# Antibody variants against a Clostridium rhodanese domain-containing protein

Our target was a rhodanese domain-containing protein from Clostridium: MSMGKISAEELRRKMDGNEKLVILDLRDEQAYREGHIEGAILISLSDISHDIEDIVQNKDETVCVYCYSGNKSARAAMMLEYLDYSNVCDLGGITNWSYDLKK

We started from this antibody Fv, numbered sequentially along each chain: VH: EVQLVQSGAEVKKPGSSVKVSCKASGGTFLFSLHSWVRQAPGQGLEWMGVISLLSGDINYAQKFQGRVTITADESTSTAYMELSSLRSEDTAVYYCAREPLPKGSAISWGQGTLVTVSS VL: NFMLTQPHSVSESPGKTVTISCTRSSGSIRSNPVQWYQQRPGSAPTTVIYENNKRPSGVPDRFSGSIDSSSNSASLTISGLKTEDEADYYCQSYDRSTFAVVFGGGTKLTVL

Here is the predicted structure of the unmutated complex.
Amino acid sequence: MSMGKISAEELRRKMDGNEKLVILDLRDEQAYREGHIEGAILISLSDISHDIEDIVQNKDETVCVYCYSGNKSARAAMMLEYLDYSNVCDLGGITNWSYDLKK
Amino acid sequence: EVQLVQSGAEVKKPGSSVKVSCKASGGTFLFSLHSWVRQAPGQGLEWMGVISLLSGDINYAQKFQGRVTITADESTSTAYMELSSLRSEDTAVYYCAREPLPKGSAISWGQGTLVTVSS
Amino acid sequence: NFMLTQPHSVSESPGKTVTISCTRSSGSIRSNPVQWYQQRPGSAPTTVIYENNKRPSGVPDRFSGSIDSSSNSASLTISGLKTEDEADYYCQSYDRSTFAVVFGGGTKLTVL
């Protein structure tokens, strides 16, 4: 069953093509500072249920999520779908990202 | 409408443990916070701890740290609270309470479980 | 951590209005939403107000909640008092820094 998973190559292509998307980093602040995907917004899994509608008001916008290992990103994707976000992409863990990181 | 059904009343001896269950129905179990609250006879409500089913985070009230364990079983939609090293002062009605995520609806309460600790 | 302080008891006659206060000891009352619970003798609590001033389905509109920043308090107001309103009432909020739930000490409402 497809659960909205996205590969690093597909996400890279979307970013390179200037597609309108939001990328959420579910890791901690220290990991974010050490390196994150370009343009990613730091948000914890526990904050998504309370804050996401203020951050991403257009529910048709593509929202991609990632974490350390994939467990938190899968749960975040489920919550976003529950909140009626129509284009949710789950990269899984940051270890799936083979491109440059920003600091 | 979420309904919370708790396990039945228990009588325990000092020094033992009790584990109270709280089965949820009528909502998405994963998208909730489950708190445990107790009420000694004639007393007010006392918060014991909470588990977030979404994140897995657990937070215990300092008074109960080291004696309380809160767990959940997603496959049965059931939250649990275990209180160890029971004393007579632990005699109370134990409630589970569920807050749905996202916020926007009222907290639901279980019917309560009387735990009596007597020698 | 903060405390929520309620009067120990209040009383009022049927048909009248009562207000139960809930004062926060530190930090702003506005920092976290306040809930109110009704508990009749021998029964589990039930929610009568959530998110400061919202009523769950089935709760009469004579129950209302409010926040007052100047006194750093929340209030539960019950108008048109009925004998069935006789109960204990608890306010509840959160300590954002610890994610801890905080209850007020409870208020016994007597309808005379």

Every structure and binding outcome here was computed, and none was measured.

## Design 1

We begin with two heavy-chain edits, phenylalanine 31 to tyrosine and leucine 54 to glutamate. The design was predicted to bind worse than the starting antibody, which remained the parent sequence, our best so far.

Phe31, in CDR-H1, had rested against the target's Met78, Met79 and Tyr82, and Leu54, in CDR-H2, against its Leu45, Arg75 and Met79. The variant could not be placed reliably. Perhaps this largely oily surface disfavored the added hydroxyl, the charge, or both.

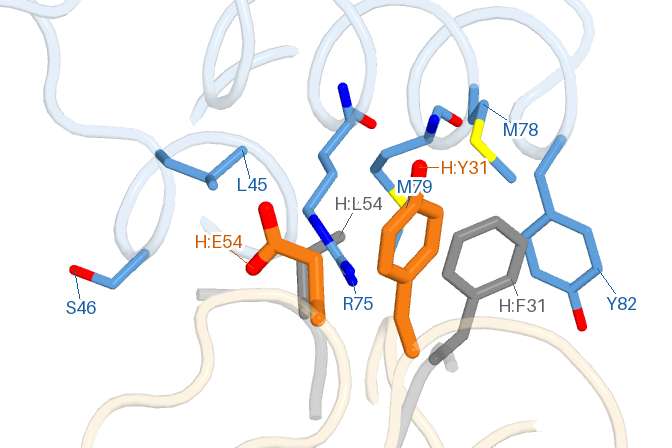
Heavy-chain Phe31 to Tyr and Leu54 to Glu are overlaid on the parent's pose, with old side chains gray, new ones orange, and target residues, including Leu45, Met79 and Tyr82, blue. Dashes in these pictures mark polar contacts in a single prediction; the text counts only contacts that most of the models share.

## Design 2

Here heavy-chain phenylalanine 31 to valine came with heavy-chain proline 102 to valine. This was expected to be a weaker binder and was set aside.

Pro102, in CDR-H3, had leaned on the target's Tyr82 and Leu83, beside the patch covered by heavy-chain Phe31. No dependable complex emerged. A short valine may have been unable to span what the phenyl ring had covered, but we cannot separate the two edits.

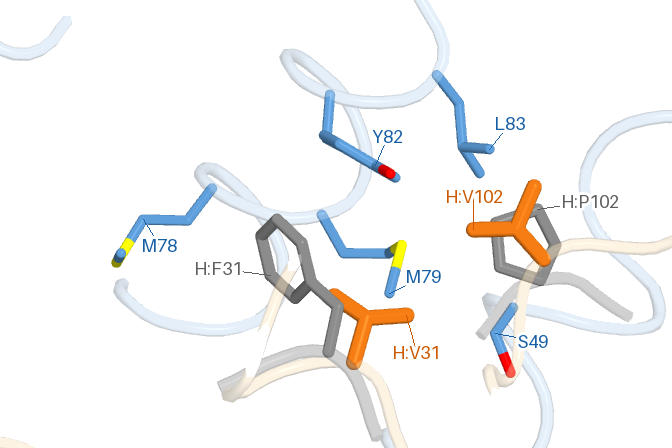
Heavy-chain Phe31 to Val and Pro102 to Val are laid onto the parent's pose beside target Met78, Met79, Tyr82 and Leu83.

## Design 3

Now take heavy-chain proline 102 to alanine and light-chain valine 101 to tryptophan. Predicted binding was about the same, and the parent sequence stayed.

Where proline had sat against the target's Tyr82 and Leu83, alanine only grazed them and Met79, suggesting that the proline ring was dispensable. Light-chain position 101, in CDR-L3, made no lasting contact with either side chain.

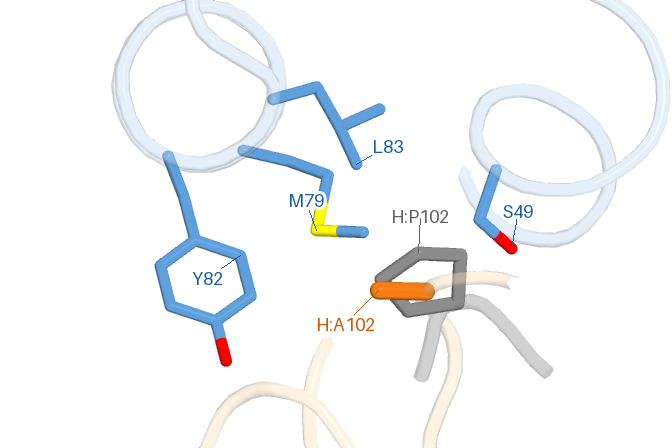
Heavy-chain Pro102 to Ala is shown with target Ser49, Met79, Tyr82 and Leu83.

## Design 4

With heavy-chain leucine 30 to tyrosine and leucine 53 to phenylalanine, the antibody was predicted to bind worse, and neither edit was kept.

Leu30 had lain against target Met78, while Leu53 had made a backbone hydrogen bond to target Arg75. Such a bond needs no particular side chain, but it does need the loop in position. The bulkier rings may have disturbed that fit, although their placement was uncertain.

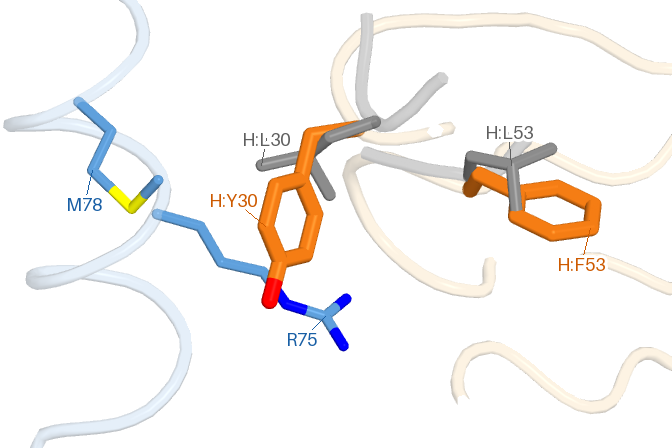
Heavy-chain Leu30 to Tyr and Leu53 to Phe appear beside target Arg75 and Met78.

## Design 5

Next came heavy-chain serine 52 to histidine and proline 102 to alanine. This design was expected to be a far stronger binder, and it became the parent sequence.

Ser52, in CDR-H2, had had no steady partner. The longer histidine reached target Ser46, lying against it and hydrogen bonding to its backbone. Ala102 again only brushed the target. Elsewhere, heavy-chain Ser55 gained contact with target Ser46, and light-chain Arg96 settled against target His50 and formed a salt bridge with Asp51.

Since the alanine had also appeared in the neutral Design 3, we can infer that histidine was the likelier source of the gain, perhaps by steadying this side of the interface.

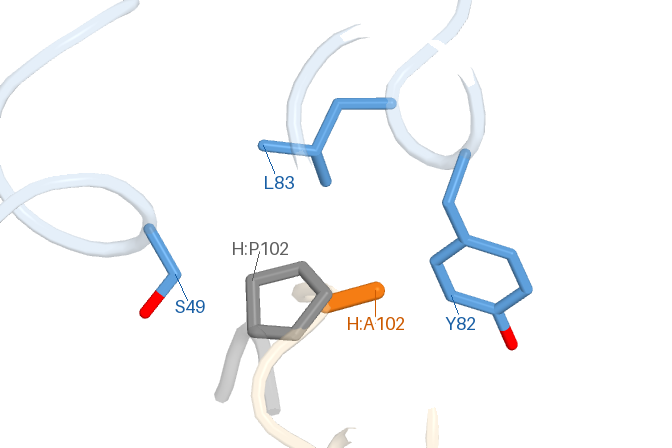
Heavy-chain Pro102 to Ala is drawn with target Ser49, Tyr82 and Leu83.

## Design 6

Consider heavy-chain leucine 53 to lysine and leucine 54 to glutamate. The result was predicted to bind far worse than the new parent sequence and was dropped.

Both leucines had made backbone hydrogen bonds to target Arg75, and Leu54 had nestled among the target's Leu45, Arg75 and Met79. We have no trustworthy picture of the variant, but stripping water from a charged group at such a site would probably have been costly.

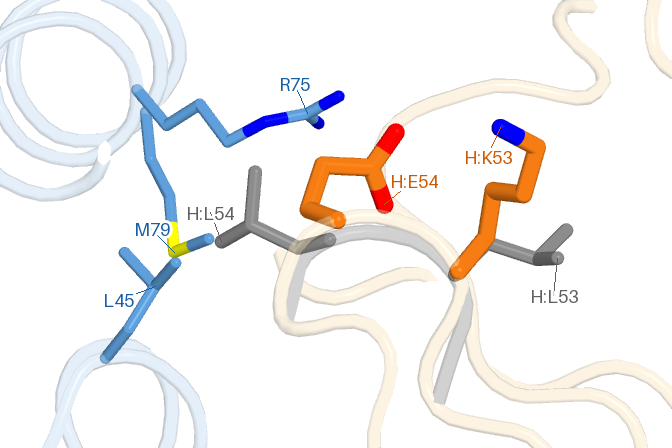
Heavy-chain Leu53 to Lys and Leu54 to Glu are shown near target Leu45, Arg75 and Met79.

## Design 7

Heavy-chain leucine 54 to tyrosine was paired with light-chain phenylalanine 99 to tyrosine. A much weaker binder was expected, so the parent sequence stood.

Phe99, in CDR-L3, had rested on target Ser46 and gained only a hydroxyl. Position 54 took on a long, rigid ring, which may not have fitted between the target's Leu45 and Met79. Without a reliable pose, that remained a guess.

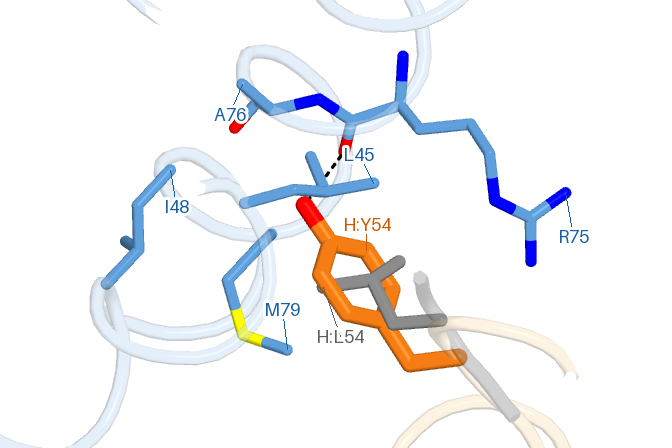
Heavy-chain Leu54 to Tyr appears among target Leu45, Ile48, Arg75, Ala76 and Met79.

## Design 8

What about heavy-chain leucine 54 to glycine and leucine 101 to valine? This design was predicted to bind far worse and was not kept.

Both leucines had pressed on target Met79, one from CDR-H2 and the other from CDR-H3. The new contacts were unresolved, but glycine removed a side chain and valine shortened one, plausibly leaving that hydrophobic surface poorly covered.

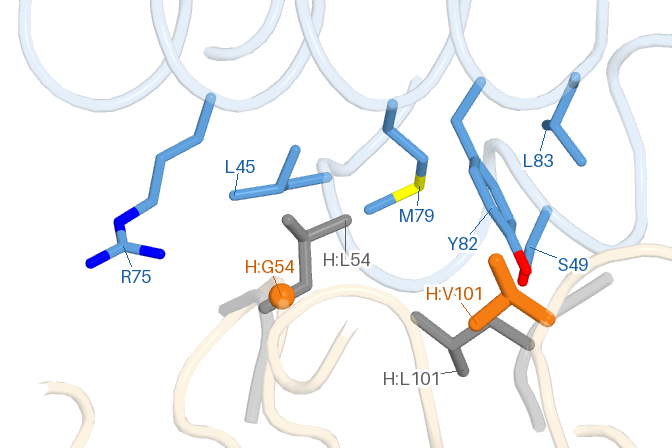
Heavy-chain Leu54 to Gly and Leu101 to Val are drawn with target residues including Leu45, Ser49 and Met79.

## Design 9

The edits here were heavy-chain serine 55 to aspartate and lysine 103 to arginine. The antibody was expected to be a far weaker binder, and both were discarded.

Ser55 had fitted against the target's Leu45 and Ser46, whereas Lys103 had only skimmed its His50 and Glu53. No convincing pose was found. One possibility is that a carboxylate was poorly tolerated so close to the target's leucine.

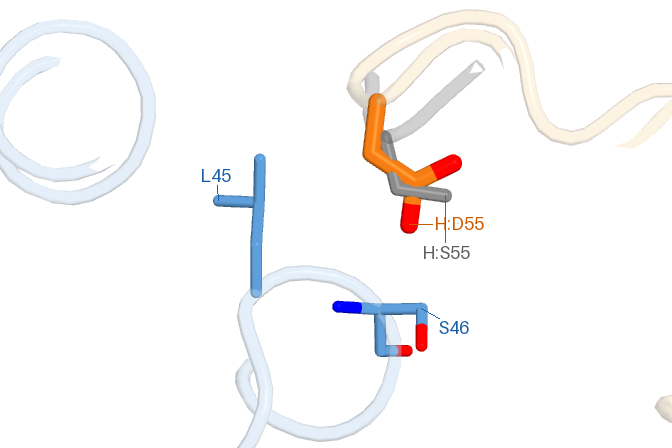
Heavy-chain Ser55 to Asp is shown beside target Leu45 and Ser46.

## Design 10

We turn to heavy-chain leucine 54 to lysine and light-chain arginine 96 to serine. Binding was predicted to be much worse, leaving the parent sequence in place.

Arg96, in CDR-L3, had hydrogen bonded to target His50 and paired with Asp51. Serine had neither the reach nor the charge to replace it, while lysine brought a charge toward target Arg75. Either could have mattered, and the modelled complex was too uncertain to decide.

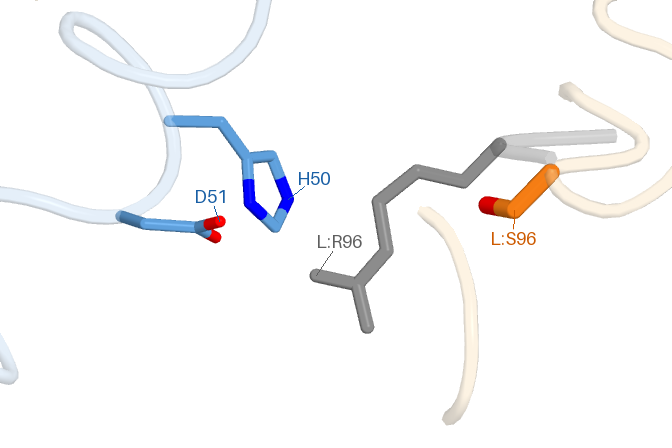
Light-chain Arg96 to Ser is superimposed on the parent's pose beside target His50 and Asp51.

## Design 11

This design carried heavy-chain serine 55 to glutamate and lysine 103 to aspartate. It was predicted to bind far worse and went no further.

Its contacts could not be established. Glutamate may have been too large or too charged for the serine's place against target Leu45 and Ser46. Aspartate might also have been repelled by target Glu53, which the lysine had lightly touched.

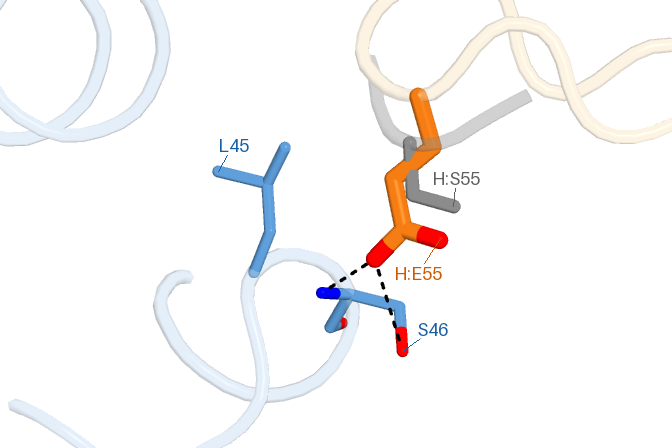
Heavy-chain Ser55 to Glu appears with target Leu45 and Ser46.

## Design 12

Then came heavy-chain aspartate 57 to threonine and light-chain phenylalanine 99 to serine. The design was expected to bind about as well as the parent sequence, which was retained.

Asp57 had grazed target Ser46, and Phe99 had lain against it. Neither replacement held a steady contact, so those interactions apparently contributed little. Even an aromatic ring at the interface can be dispensable.

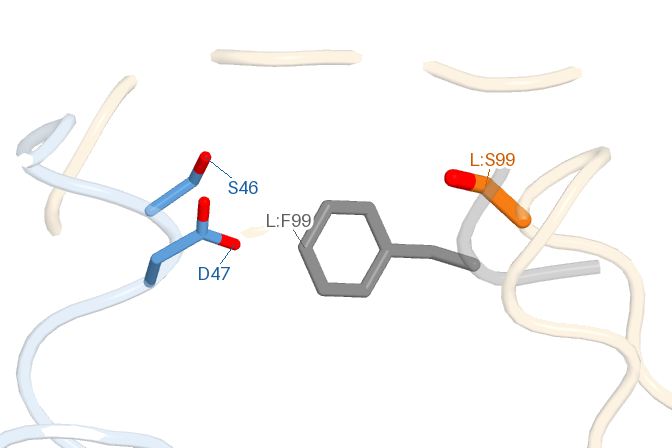
Light-chain Phe99 to Ser is drawn near target Ser46 and Asp47.

## Design 13

In CDR-H1 we have heavy-chain threonine 28 to isoleucine and leucine 30 to isoleucine. This design was predicted to bind better, and both edits entered the parent sequence.

Thr28 had scarcely reached target Tyr82, but isoleucine packed against it. Position 30 stayed in glancing contact with the target's Arg75 and Met78. Extra nonpolar surface against the tyrosine was a plausible explanation, though neither edit was tried alone.

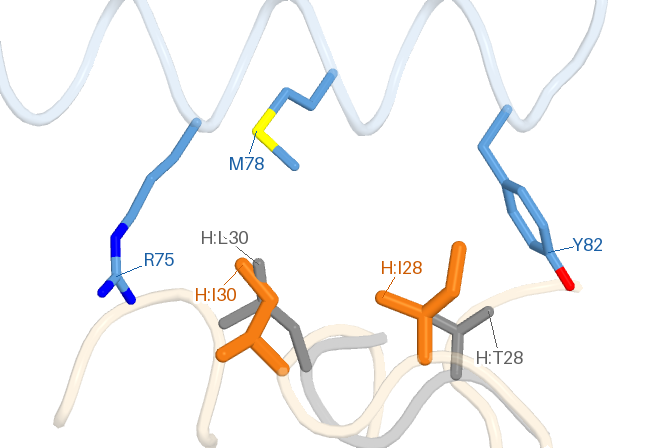
Heavy-chain Thr28 to Ile and Leu30 to Ile are shown with target Arg75, Met78 and Tyr82.

## Design 14

Heavy-chain isoleucine 30 to leucine came with heavy-chain phenylalanine 31 to tryptophan. The expectation was a far weaker binder, and the parent sequence was unchanged.

The first edit restored a residue that had been tolerated in light contact with target Arg75 and Met78. Suspicion therefore fell on tryptophan, perhaps too large for the phenylalanine's seat on target Met78, Met79 and Tyr82. No reliable structure was available to check this.

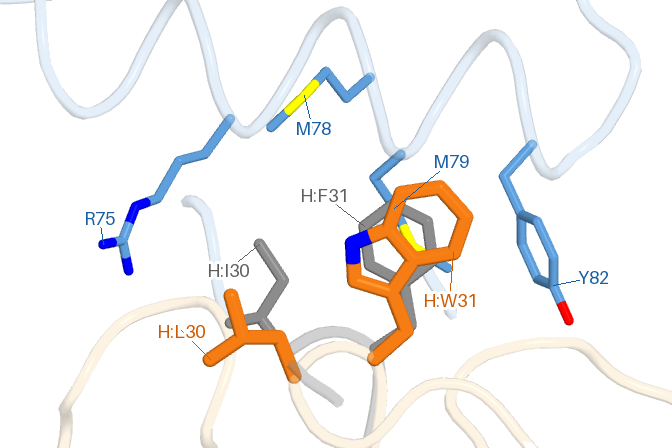
Heavy-chain Ile30 to Leu and Phe31 to Trp appear beside target Arg75, Met78, Met79 and Tyr82.

## Design 15

Now look at heavy-chain leucine 54 to histidine and light-chain arginine 96 to lysine. The variant was predicted to bind much worse and was left behind.

In the parent sequence, Arg96 had bridged to the target's Asp47 and Asp51 and hydrogen bonded to His50. Lysine kept the charge but lacked arginine's broad, forked tip, and histidine brought polarity toward target Leu45 and Met79. Both were plausible costs, with the new pose uncertain.

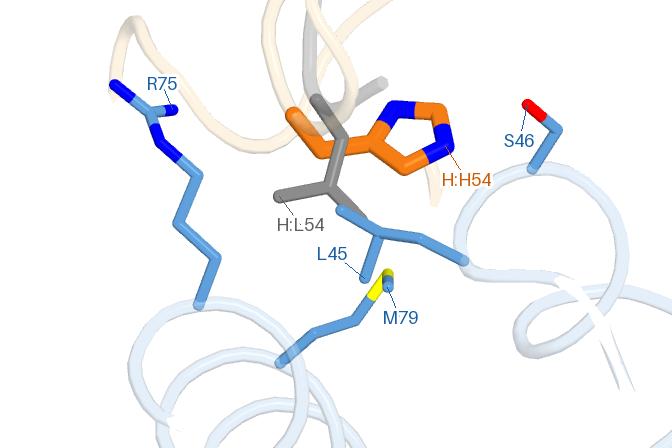
Heavy-chain Leu54 to His is drawn among target Leu45, Ser46, Arg75 and Met79.

## Design 16

With heavy-chain glycine 56 to arginine and alanine 102 to valine, the antibody was expected to be a stronger binder. It became the parent sequence.

Ala102 had by now settled against target Tyr82, and valine extended that contact to Met79 and Leu83. Heavy-chain Ile30 also closed onto target Arg75 and Met78, and heavy-chain Leu101 gained a backbone hydrogen bond to target Ser49. Gly56 had had no steady contact, and arginine put a positive charge near target Arg75, which did not explain a gain.

Fuller hydrophobic packing may have outweighed that repulsion. If so, the loss in Design 2, which also had Val102, probably reflected its other edit or its different background.

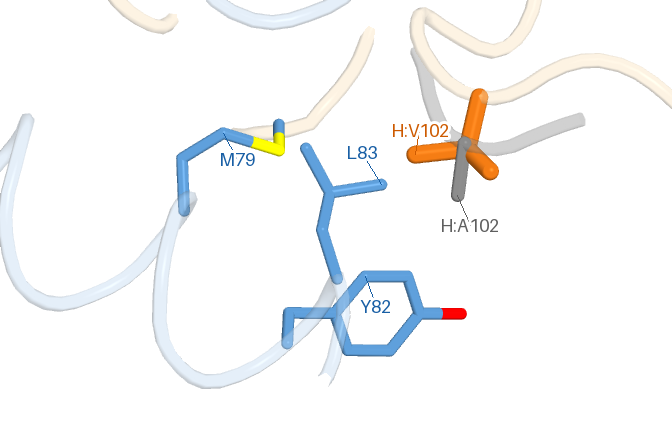
Heavy-chain Ala102 to Val is shown with target Met79, Tyr82 and Leu83.

## Design 17

Here the edits were heavy-chain phenylalanine 31 to isoleucine and arginine 56 to aspartate. The design was predicted to bind far worse and was not adopted.

Asp56 replaced the like-charge encounter with a salt bridge to target Arg75. Ile31, however, kept the target's Met79 and Tyr82 while losing Met78. Also gone were the hydrogen bond from heavy-chain His52 to target Ser46, the contact of heavy-chain Val102 with Met79, and the bridge from light-chain Arg96 to Asp47. An attractive charge pair apparently could not offset this wider loosening.

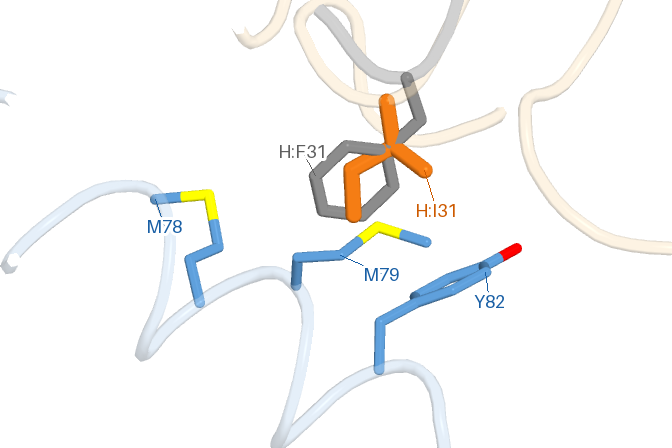
Heavy-chain Phe31 to Ile appears beside target Met78, Met79 and Tyr82.

## Design 18

Take heavy-chain serine 55 to leucine and leucine 101 to glutamine. This was expected to be a much weaker binder, so the parent sequence stayed.

Ser55 had sat against target Leu45 and Ser46, and Leu101 had covered target Met79 while making a backbone bond to Ser49. Leucine may have crowded the first site, or polar glutamine suited the second poorly. The variant's placement was too doubtful to tell.

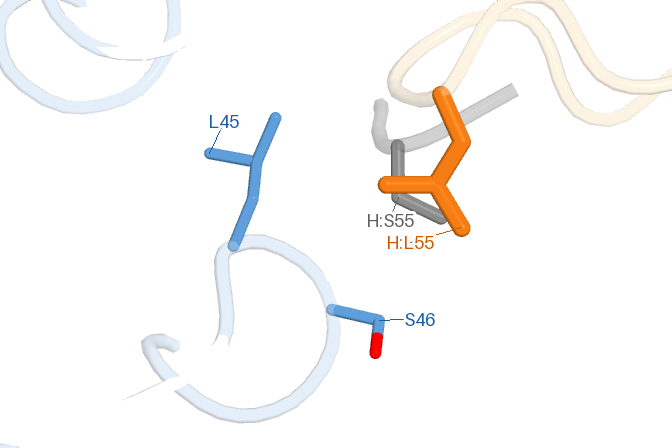
Heavy-chain Ser55 to Leu is drawn with target Leu45 and Ser46.

## What the predictions favored

The best overall was Design 16, predicted to bind far better than the start, with a confidently modelled interface: VH: EVQLVQSGAEVKKPGSSVKVSCKASGGIFIFSLHSWVRQAPGQGLEWMGVIHLLSRDINYAQKFQGRVTITADESTSTAYMELSSLRSEDTAVYYCAREPLVKGSAISWGQGTLVTVSS VL: NFMLTQPHSVSESPGKTVTISCTRSSGSIRSNPVQWYQQRPGSAPTTVIYENNKRPSGVPDRFSGSIDSSSNSASLTISGLKTEDEADYYCQSYDRSTFAVVFGGGTKLTVL

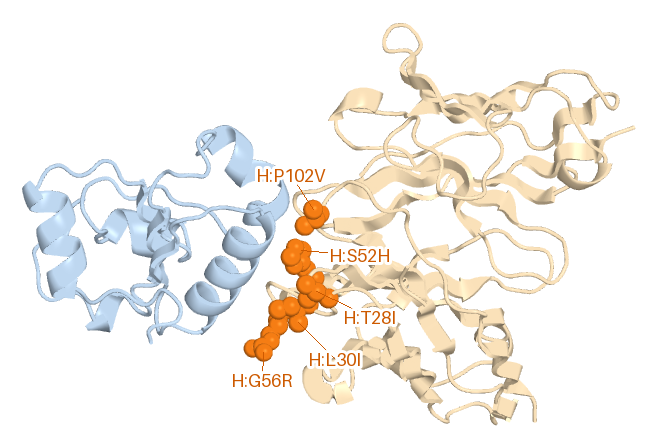
The whole final complex shows the target in pale blue and the antibody in pale orange, with side chains that differ from the start as orange spheres.

It carried five heavy-chain edits: threonine 28 to isoleucine, leucine 30 to isoleucine, serine 52 to histidine, glycine 56 to arginine and proline 102 to valine.

So what did this target want? Edits came in pairs, so preferences at single positions are inferences. The predictions favored hydrophobic cover for the target's helical Met78, Met79, Tyr82 and Leu83, supplied by heavy-chain Phe31 and the aliphatic Ile28, Ile30, Leu101 and Val102. In CDR-H2 they favored His52 bonding to the backbone of target Ser46, Leu54 against Leu45 and Met79, and a small, neutral Ser55. Target Arg75 was held by backbone bonds from heavy-chain Leu53 and Leu54 and a salt bridge from heavy-chain framework Glu74. Light-chain Arg96 answered the target's acidic Asp47 and Asp51.

The predictions argued against replacing heavy-chain Phe31, Leu54 or Leu101, adding charge or bulk at heavy-chain position 55, putting rings at both heavy-chain positions 30 and 53, or giving up light-chain Arg96, even for lysine.